Reshaping a minibinder against an aminoacyl transferase domain

A phenylalanine on a loop of the target is the landmark of this site, with side chains from two helices of the starting binder gathered around its ring. The target is an N-end rule aminoacyl transferase C-terminal domain-containing protein from Bacteria candidate phyla, and the binder is an 82-residue minibinder.

Target sequence, possibly one domain of the protein: MSNYYKTDQITLTNLSQESIEEKYSLGYIFTRLGKGVMNQTRSLRIDLSKFELTSENRRILKHNENLMISEGQIPMTFDEYDWEISKLAKEFYETKFGSKTFTTNKARELLTNPFKSNYNYLLTYKSEEKEVGYVITFQTEKILHYAYPFYQIDMINSNLGMGMMLKAILHSKNKDQKYFYLGSATKPEDKYKLQFKGLEWSNGRAWSDNIDELKEIILNNTTREEKKD

Starting binder: MTAIEQLQKIFVALQKEKSREVHRAYFELVPVVQTKEESDEQVLKRIRAMVAKFKKTGSASPEFIKLLEDLAKIYEKKIASQ

Structure prediction before any mutation:
């Protein structure tokens, strides 16, 4: 029953790699709200030293074997940035979460403005020479934060989203990074994030590998919110 | 004028530059100034190297180069005041 959960919002002024990594280790993650702005949340990460593929992971990777991942720098230069990337981000997030969730101007800002964006790498995914998806990430030598995945709308009901995430995890592991951050676990729709070997979650005080407890916490919150209505 | 404020002014001017090399070099400079992990002397050396390269190659406009020189002057003043 103890659902201890420390939350906070800060604006980090020391943006050194070590300072940022320390905050991630305390359950803070970067946000799209402004330069240096981090939220402490029920953060999910994979300890990549403990990660291994499940049978289901291998099935999804085989189904997506033609999916090619590449990495580019954020901010994007004038000849790398294409408005269609921001348009896709807006359409994807509005389709999944409702109107005004993510604007094209916000997406452009994240991709091109180093004074407002916290993110430094874009993962690009191609299938048969066609760009099908992207992930806005923050990375250091030790961590990758899988912050904003978005992909072609007509592929939302496929396993592309999971294929993209699995390829990013393997990409991070191949770079000898230590932790892969999956964002927050707060609602039942975050359940797909809970399947990975090596997964840990933060209550703002410590990291736990007790995934069954996390699943119970997420379900209890949904039950309470539904009853209040 | 702070180094960050001058860097933001340079970012506005960057939008008129059409050289990939100029954009990349500027974006590599930004975190150096923002994180303060390098000494003021090291940062000044980087800025001066950028200016010299852009003058030699002709890749950046005179206006953009002037703004980088103004950033260098900010660092010169910081070093002199130490």
């Amino acid at each position: 029953m103890s659902n201890y959960y420390k939350t906070d919002q800060i604006t980090l002024t020391n943006l050194s790699q070590e300072s940022i990594e320390e905050k991630y280790s305390l359950g803070y993650i970067f946000t799209r709200l402004g330069k240096g702005v981090m939220n402490q949340t029920r953060s999910l990460r994979i300890d990549l030293s403990k990660f291994e593929l499940t049978s289901e992971n291998r099935r999804i990777l085989k189904h997506n074997e033609n999916l090619m991942i590449s990495e580019g720098q954020i901010p994007m230069t004038f000849d790398e940035y294409d408005w269609e990337i921001s348009k896709l981000a807006k359409e994807f997030y509005e389709t999944k979460f409702g109107s005004k969730t993510f604007t094209t101007n916000k997406a452009r800002e994240l991709l091109t403005n180093p004074f407002k964006s916290n993110y430094n790498y874009l993962l690009t995914y191609k299938s048969e020479e066609k760009e099908v998806g992207y992930v806005i990430t923050f990375q250091t030598e030790k961590i990758l934060h899988y912050a904003y995945p978005f992909y072609q709308i007509d592929m939302i009901n496929s396993n592309l989203g999971m294929g993209m995430m699995l390829k990013a995890i393997l990409h991070s592991k191949n770079k000898d990074q230590k932790y892969f951050y999956l964002g927050s676990a707060t609602k039942p729709e975050d359940k797909y994030k809970l399947q990975f070997k090596g997964l840990e979650w933060s209550n703002g005080r410590a990291w736990s590998d007790n995934i069954d407890e996390l699943k119970e916490i997420i379900l209890n919150n949904t039950t309470r919110e539904e009853k209040k209505d | 004028m702070t180094a960050i404020e001058q860097l933001q002014k340079i970012f506005v001017a960057l939008q008129k530059e059409k050289s990939r090399e100029v954009h990349r070099a500027y974006f590599e400079l930004v975190p150096v100034v923002q994180t303060k992990e390098e000494s003021d002397e090291q940062v000044l050396k980087r800025i001066r190297a950028m200016v010299a390269k852009f003058k030699k190659t002709g890749s950046a406009s005179p206006e953009f180069i002037k703004l980088l020189e103004d950033l260098a002057k900010i660092y010169e003043k910081k070093i002199a005041s130490q």

That phenylalanine is the target's Phe115, which follows Asn113 and Pro114. The site also includes the target's Gln73 to Glu80, a stretch with an acidic end, and the region around its Leu15. Every change is made in the binder, and each variant is compared with the working design, the best so far. Structures and outcomes alike are computed, with a predicted interface score standing in for any experiment.

1. What happens when Glu17 goes to Phe and Arg24 to Thr? The variant is far inferior by the score. Arg24, on the binder's second helix, hydrogen-bonds to the target's Gln73 and forms a salt bridge with its Glu80, whereas the short, neutral Thr holds no lasting contact. In the binder's loop, Glu17 only grazes the target's Phe78, and Phe17 finds no partner. Contacts also shift elsewhere, but losing the arginine is the likelier cause.

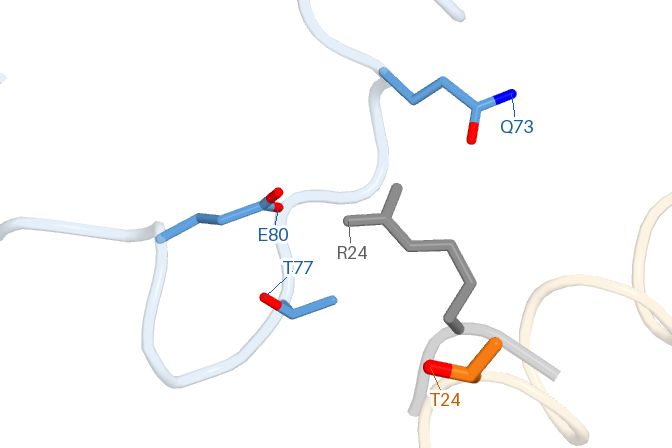
Arg24 to Thr, with the old side chain gray, the new one orange, and the target's Gln73, Thr77 and Glu80 blue. Each close-up shows one of several predicted models, with close polar atoms joined by dashes; the text counts only contacts that most of the models share.

2. How does the binder fare with Ser19 to Ala and Val30 to Ala? By the score it is far inferior, and it cannot be placed reliably on the target. The binder's Ser19 only brushes the target's Phe78, but Val30, on the second helix, rests against the target's Pro114 and Phe115. Alanine may be too small to fill that nonpolar space.

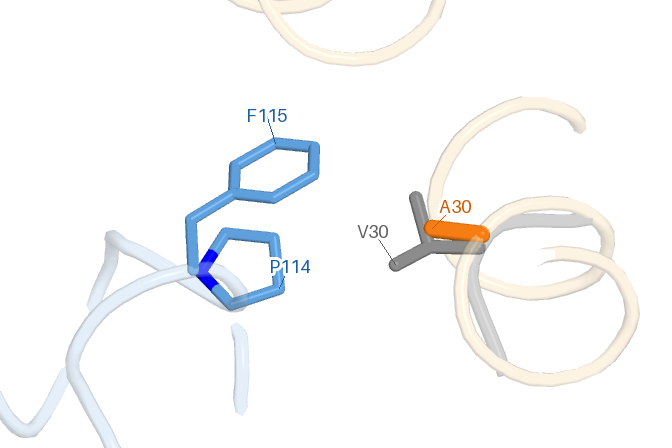
Val30 to Ala, laid onto the earlier design's pose, beside the target's Pro114 and Phe115.

3. What about Ser19 to Asn with Thr35 to Ser? This pair is superior by the score and enters the working design. Asn19 stays at the fringe of the target's Phe78. At the end of the second helix, Thr35 leans on the target's Leu15, while the smaller Ser only skims its Asn14, Leu15 and Ser16. The binder's Gln34 gains a hydrogen bond to the target's Lys35, so the helix end may settle differently, though neither change can be credited alone.

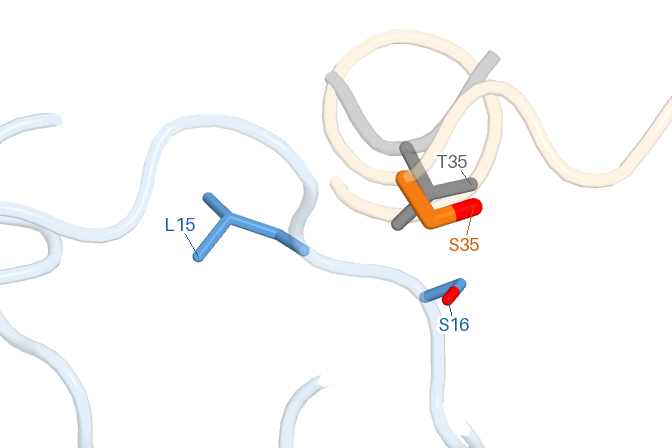
Thr35 to Ser, next to the target's Leu15 and Ser16.

4. Do Ile4 to Leu and Lys18 to Leu make a difference? They leave the design inferior by the score. Before and after, position 4 on the first helix lies just within reach of the target's Phe115, and loop position 18 just within reach of its Phe78. The contacts do not explain the drop.

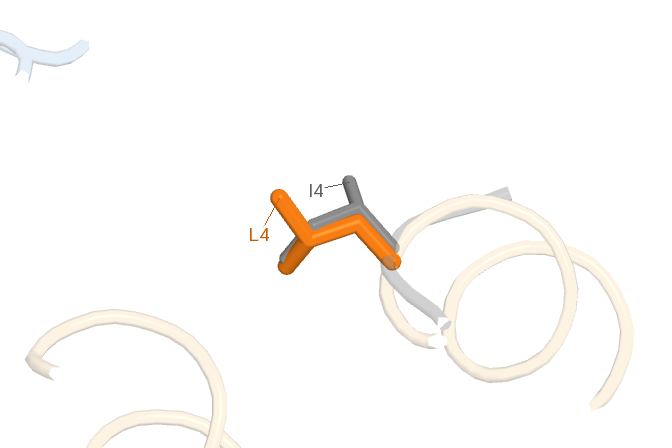
Ile4 to Leu, with no target residue close enough to be drawn.

5. What follows from Phe11 to Trp and Gln34 to Lys? The result is far inferior by the score, and the binder sits in a different pose. Phe11, on the first helix, lies against the target's Asn113, Pro114 and Phe115, while Trp11 meets its Thr77, Phe78, Tyr81 and Thr112. Position 34 trades hydrogen bonds with the target's Lys35 and Pro114 backbone for contact with its Phe78. Repulsion between the new lysine and the target's Lys35 could disfavor the old pose, but the two changes are not separated here.

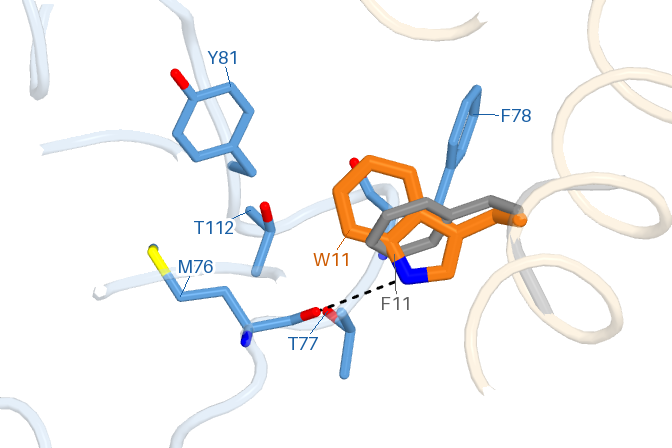
Phe11 to Trp, with the old binder laid onto the new pose, among the target's Thr77, Phe78, Tyr81 and Thr112.

6. Where do Leu7 to Ile and Arg20 to Leu lead? They give a variant that is far inferior by the score and has no dependable placement. Leu7, on the first helix, presses on the target's Phe115, and Arg20, on the second, pairs with its Asp79. Leucine cannot make that salt bridge, and isoleucine's branching near the backbone suits a helix less well, so either change may contribute.

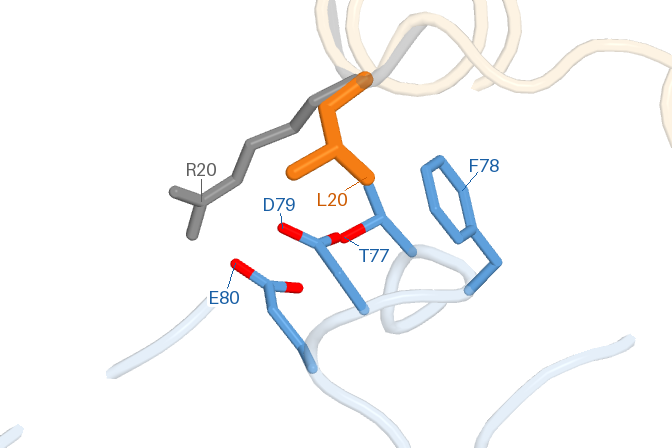
Arg20 to Leu, laid onto the earlier design's pose, near the target's Thr77, Phe78, Asp79 and Glu80.

7. How do Arg24 to His and Tyr26 to Met compare with the working design? Together they are far inferior by the score, and the binder docks differently. Arg24 reaches the target's Gln73, Thr77 and Glu80, but His24 ends up against its Gln17, hydrogen-bonded to its Leu15 backbone. The binder's Tyr26 lightly touches the target's Phe115, and Met26 keeps no steady partner. Histidine, shorter and mostly neutral, probably cannot stand in for arginine.

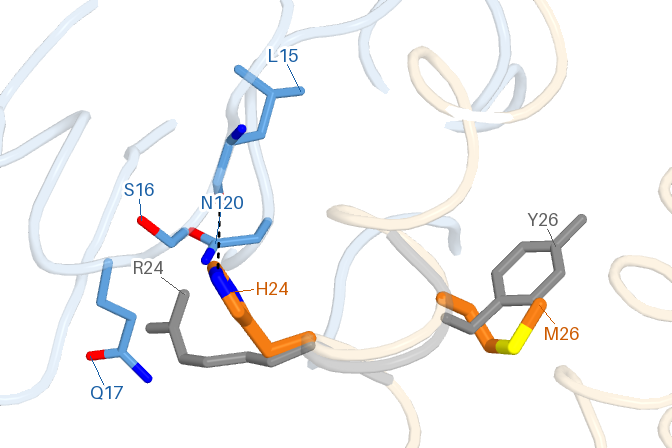
Arg24 to His and Tyr26 to Met, with the old binder laid onto the new pose, near the target's Leu15, Ser16, Gln17 and Asn120.

8. What comes of Lys18 to Arg and Gln34 to Tyr? The variant is superior by the score, and both changes are carried forward. Arg18 lies against the target's Phe78, which lysine hardly reaches. On the second helix, Tyr34 gives up glutamine's hydrogen bonds and instead nestles among the target's Leu15, Lys35 and Phe115. Both new side chains have broad, flat groups that plausibly cover these surfaces more fully.

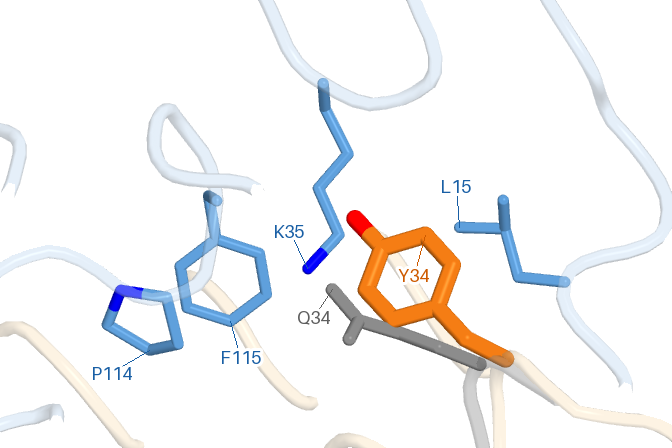
Gln34 to Tyr, among the target's Leu15, Lys35, Pro114 and Phe115.

9. And if Ile4 goes to Val and Val30 to Met? The design becomes far inferior by the score, and its position on the target is uncertain. The binder's Ile4 is marginal to the interface, whereas its Val30 fits against the target's Pro114 and Phe115. The longer methionine may crowd that spot. Taken with variant 2, this suggests a narrow size preference, although position 30 never changes alone.

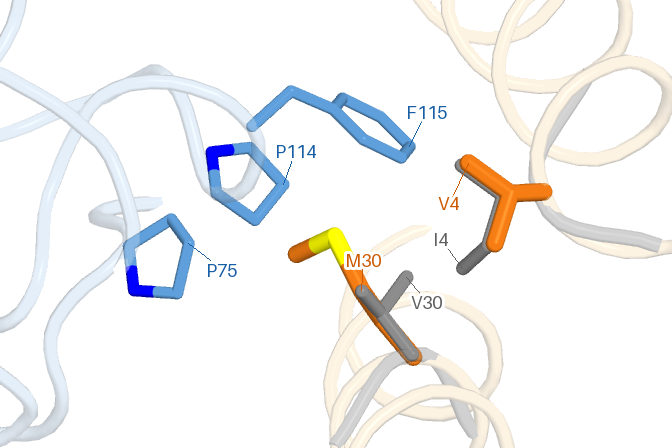
Val30 to Met and Ile4 to Val, laid onto the earlier design's pose, with the target's Pro75, Pro114 and Phe115.

10. What is the effect of Glu17 to Pro with Arg24 to Lys? By the score, this variant is inferior. In the working design, Arg24 hydrogen-bonds to the target's Gln73 and Pro75 backbone, while Lys24 merely grazes its Thr77. Pro17 loses a faint contact with the target's Phe78 and may constrain the binder's loop. Since lysine keeps the positive charge, arginine's reach and forked hydrogen-bonding tip seem to matter too.

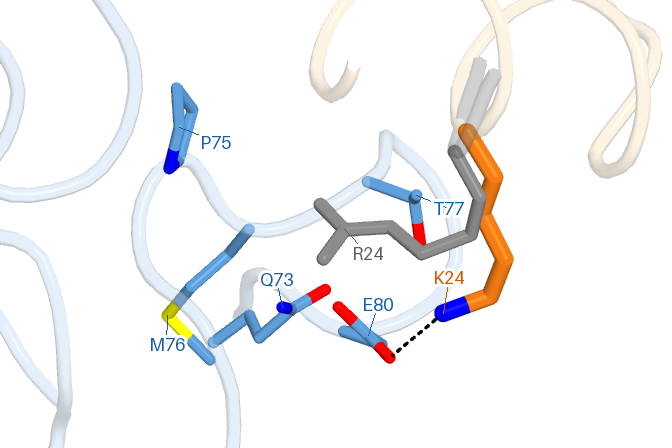
Arg24 to Lys, facing the target's Gln73, Pro75, Thr77 and Glu80.

11. How does Arg24 to His do alongside Ser35 to Trp? It is far inferior by the score, and no trustworthy pose emerges. The arginine that bonds to the target's Gln73 and Pro75 is gone again. The binder's Ser35 shares a backbone hydrogen bond with the target's Ser16, a close approach that bulky tryptophan could obstruct. Either change might account for the fall.

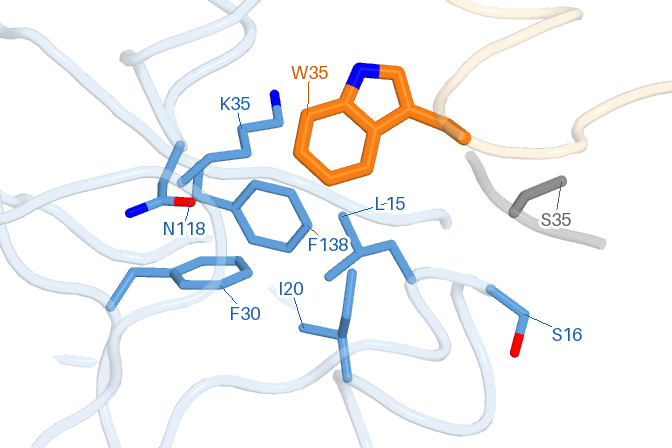
Ser35 to Trp, with target residues including Leu15, Ser16, Ile20 and Phe30.

12. What do Phe11 to Trp and Pro31 to His bring? They make the design superior by the score, and both are kept. Trp11 covers the same target residues as Phe11, namely Asn113, Pro114 and Phe115, with a larger ring. Position 31 has no stable target contact either way, but removing a proline may steady the second helix. The credit cannot be divided, though the result suggests that Lys34 or the particular pairing is the trouble in variant 5.

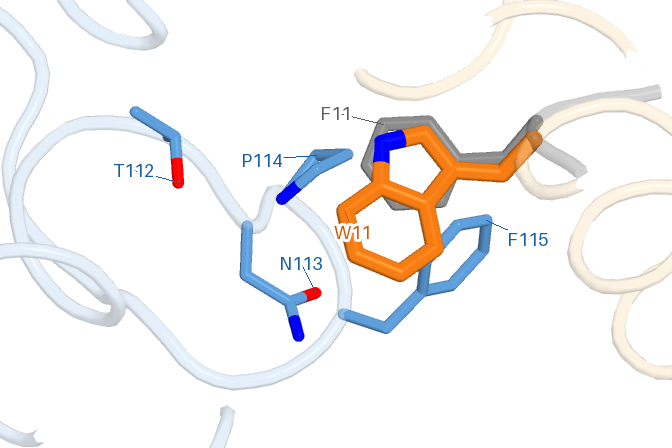
Phe11 to Trp, beside the target's Thr112, Asn113, Pro114 and Phe115.

13. Where do Phe27 to Tyr and Glu37 to Asp leave things? The score is about level, and the working design stays. On the second helix, Tyr27 retains phenylalanine's contacts with the target's Pro75 and Pro114 but not its Thr77. The loop residue Glu37 touches the target's Ser16 and hydrogen-bonds to its Gln17 backbone, while the shorter Asp does neither. The binder's Tyr34 also loses a backbone hydrogen bond to the target's Leu15. Why these losses cost so little is unclear.

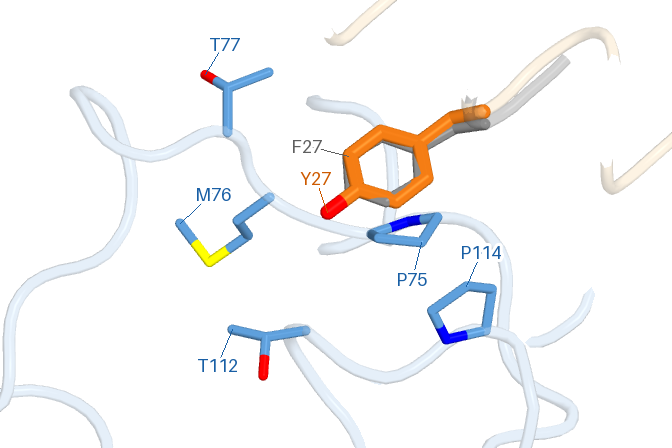
Phe27 to Tyr, near the target's Pro75, Thr77 and Pro114.

14. What if Trp11 goes to Thr and Arg24 to Asn? The outcome is far inferior by the score, with no reliable docking. Threonine offers much less surface to the target's Asn113, Pro114 and Phe115, and asparagine lacks the length and charge with which arginine spans its Gln73, Pro75, Thr77 and Glu80. Two anchors are probably weakened at once.

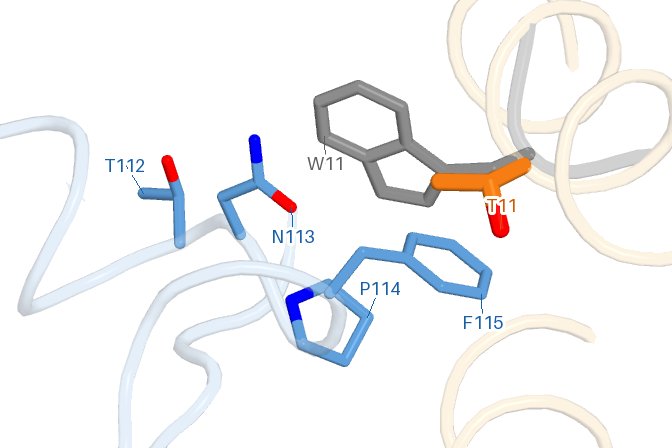
Trp11 to Thr, laid onto the earlier design's pose, by the target's Thr112, Asn113, Pro114 and Phe115.

15. How does Leu7 to Ile turn out with Arg20 to Glu? The pair is far inferior by the score, and the pose shifts. Ile7 still meets the target's Phe115. Glu20 hydrogen-bonds to the target's Thr77, but replaces a salt bridge with a negative charge close to its Asp79 and Glu80. The binder also loses Arg18's contact with the target's Phe78 and the backbone bonds from its own Tyr34 and Ser35. Charge repulsion is the most plausible cause.

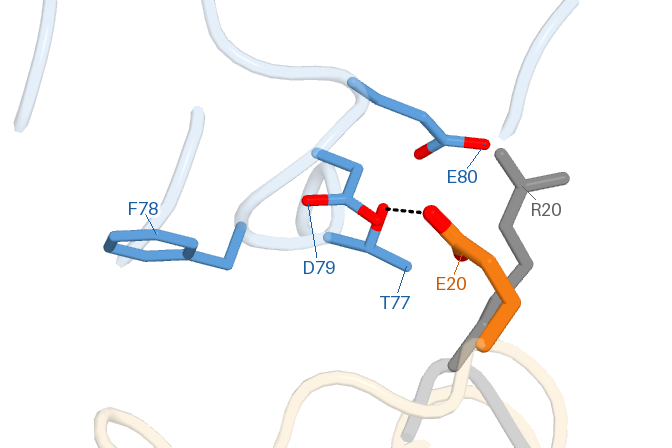
Arg20 to Glu, facing the target's Thr77, Phe78, Asp79 and Glu80.

16. What results from Gln8 to Ser with Phe27 to Tyr? The variant is roughly equal by the score and is not carried forward. On the first helix, Ser8 touches the target's Phe115 as glutamine does. Tyr27 again keeps the target's Pro75 and Pro114 and loses its Thr77, so most of the packing appears to survive.

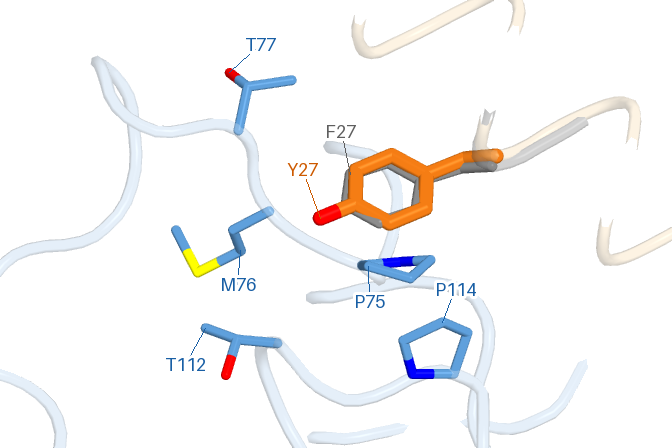
Phe27 to Tyr, with the target's Pro75, Met76, Thr77, Thr112 and Pro114.

The overall best is variant 12, which is far superior to the start by the score and has a confidently predicted interface. It carries Phe11 to Trp, Lys18 to Arg, Ser19 to Asn, Pro31 to His, Gln34 to Tyr and Thr35 to Ser.

Final binder: MTAIEQLQKIWVALQKERNREVHRAYFELVHVVYSKEESDEQVLKRIRAMVAKFKKTGSASPEFIKLLEDLAKIYEKKIASQ

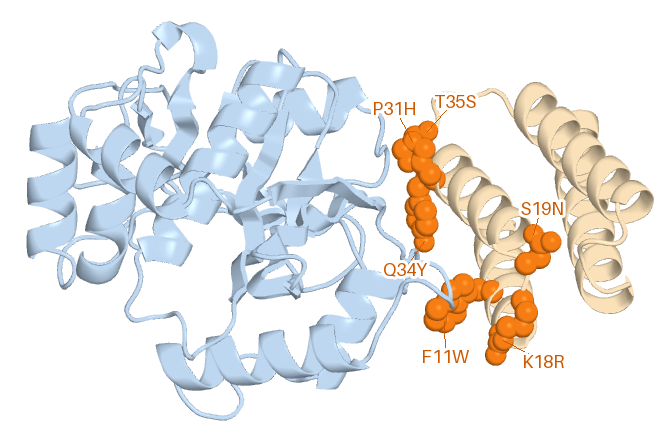
The whole final complex, with the target pale blue, the binder pale orange, and side chains that differ from the start as orange spheres.

What, then, does this target want from a binder? Because the changes come in pairs, preferences at single positions are inferences. The predictions favor a largely nonpolar cradle for the target's Pro114 and Phe115, built from the binder's Leu7, a large aromatic at 11, an aromatic at 27, a valine-sized residue at 30 and tyrosine at 34. Facing the target's Gln73 to Glu80 stretch, they favor binder arginines: at 24 for hydrogen bonds and a salt bridge, at 20 for the target's Asp79, and at 18 for its Phe78, which the binder's His23 also covers. A small residue at binder position 35 suits the modelled backbone pairing with the target's Leu15 and Ser16, while positions 8 and 37 appear more forgiving.

The predictions disfavor replacing the binder's Arg24, even with lysine, or putting a nonpolar or acidic residue at 20. They also argue against a small side chain at 11, a smaller or longer one at 30, lysine at 34 and bulk at 35.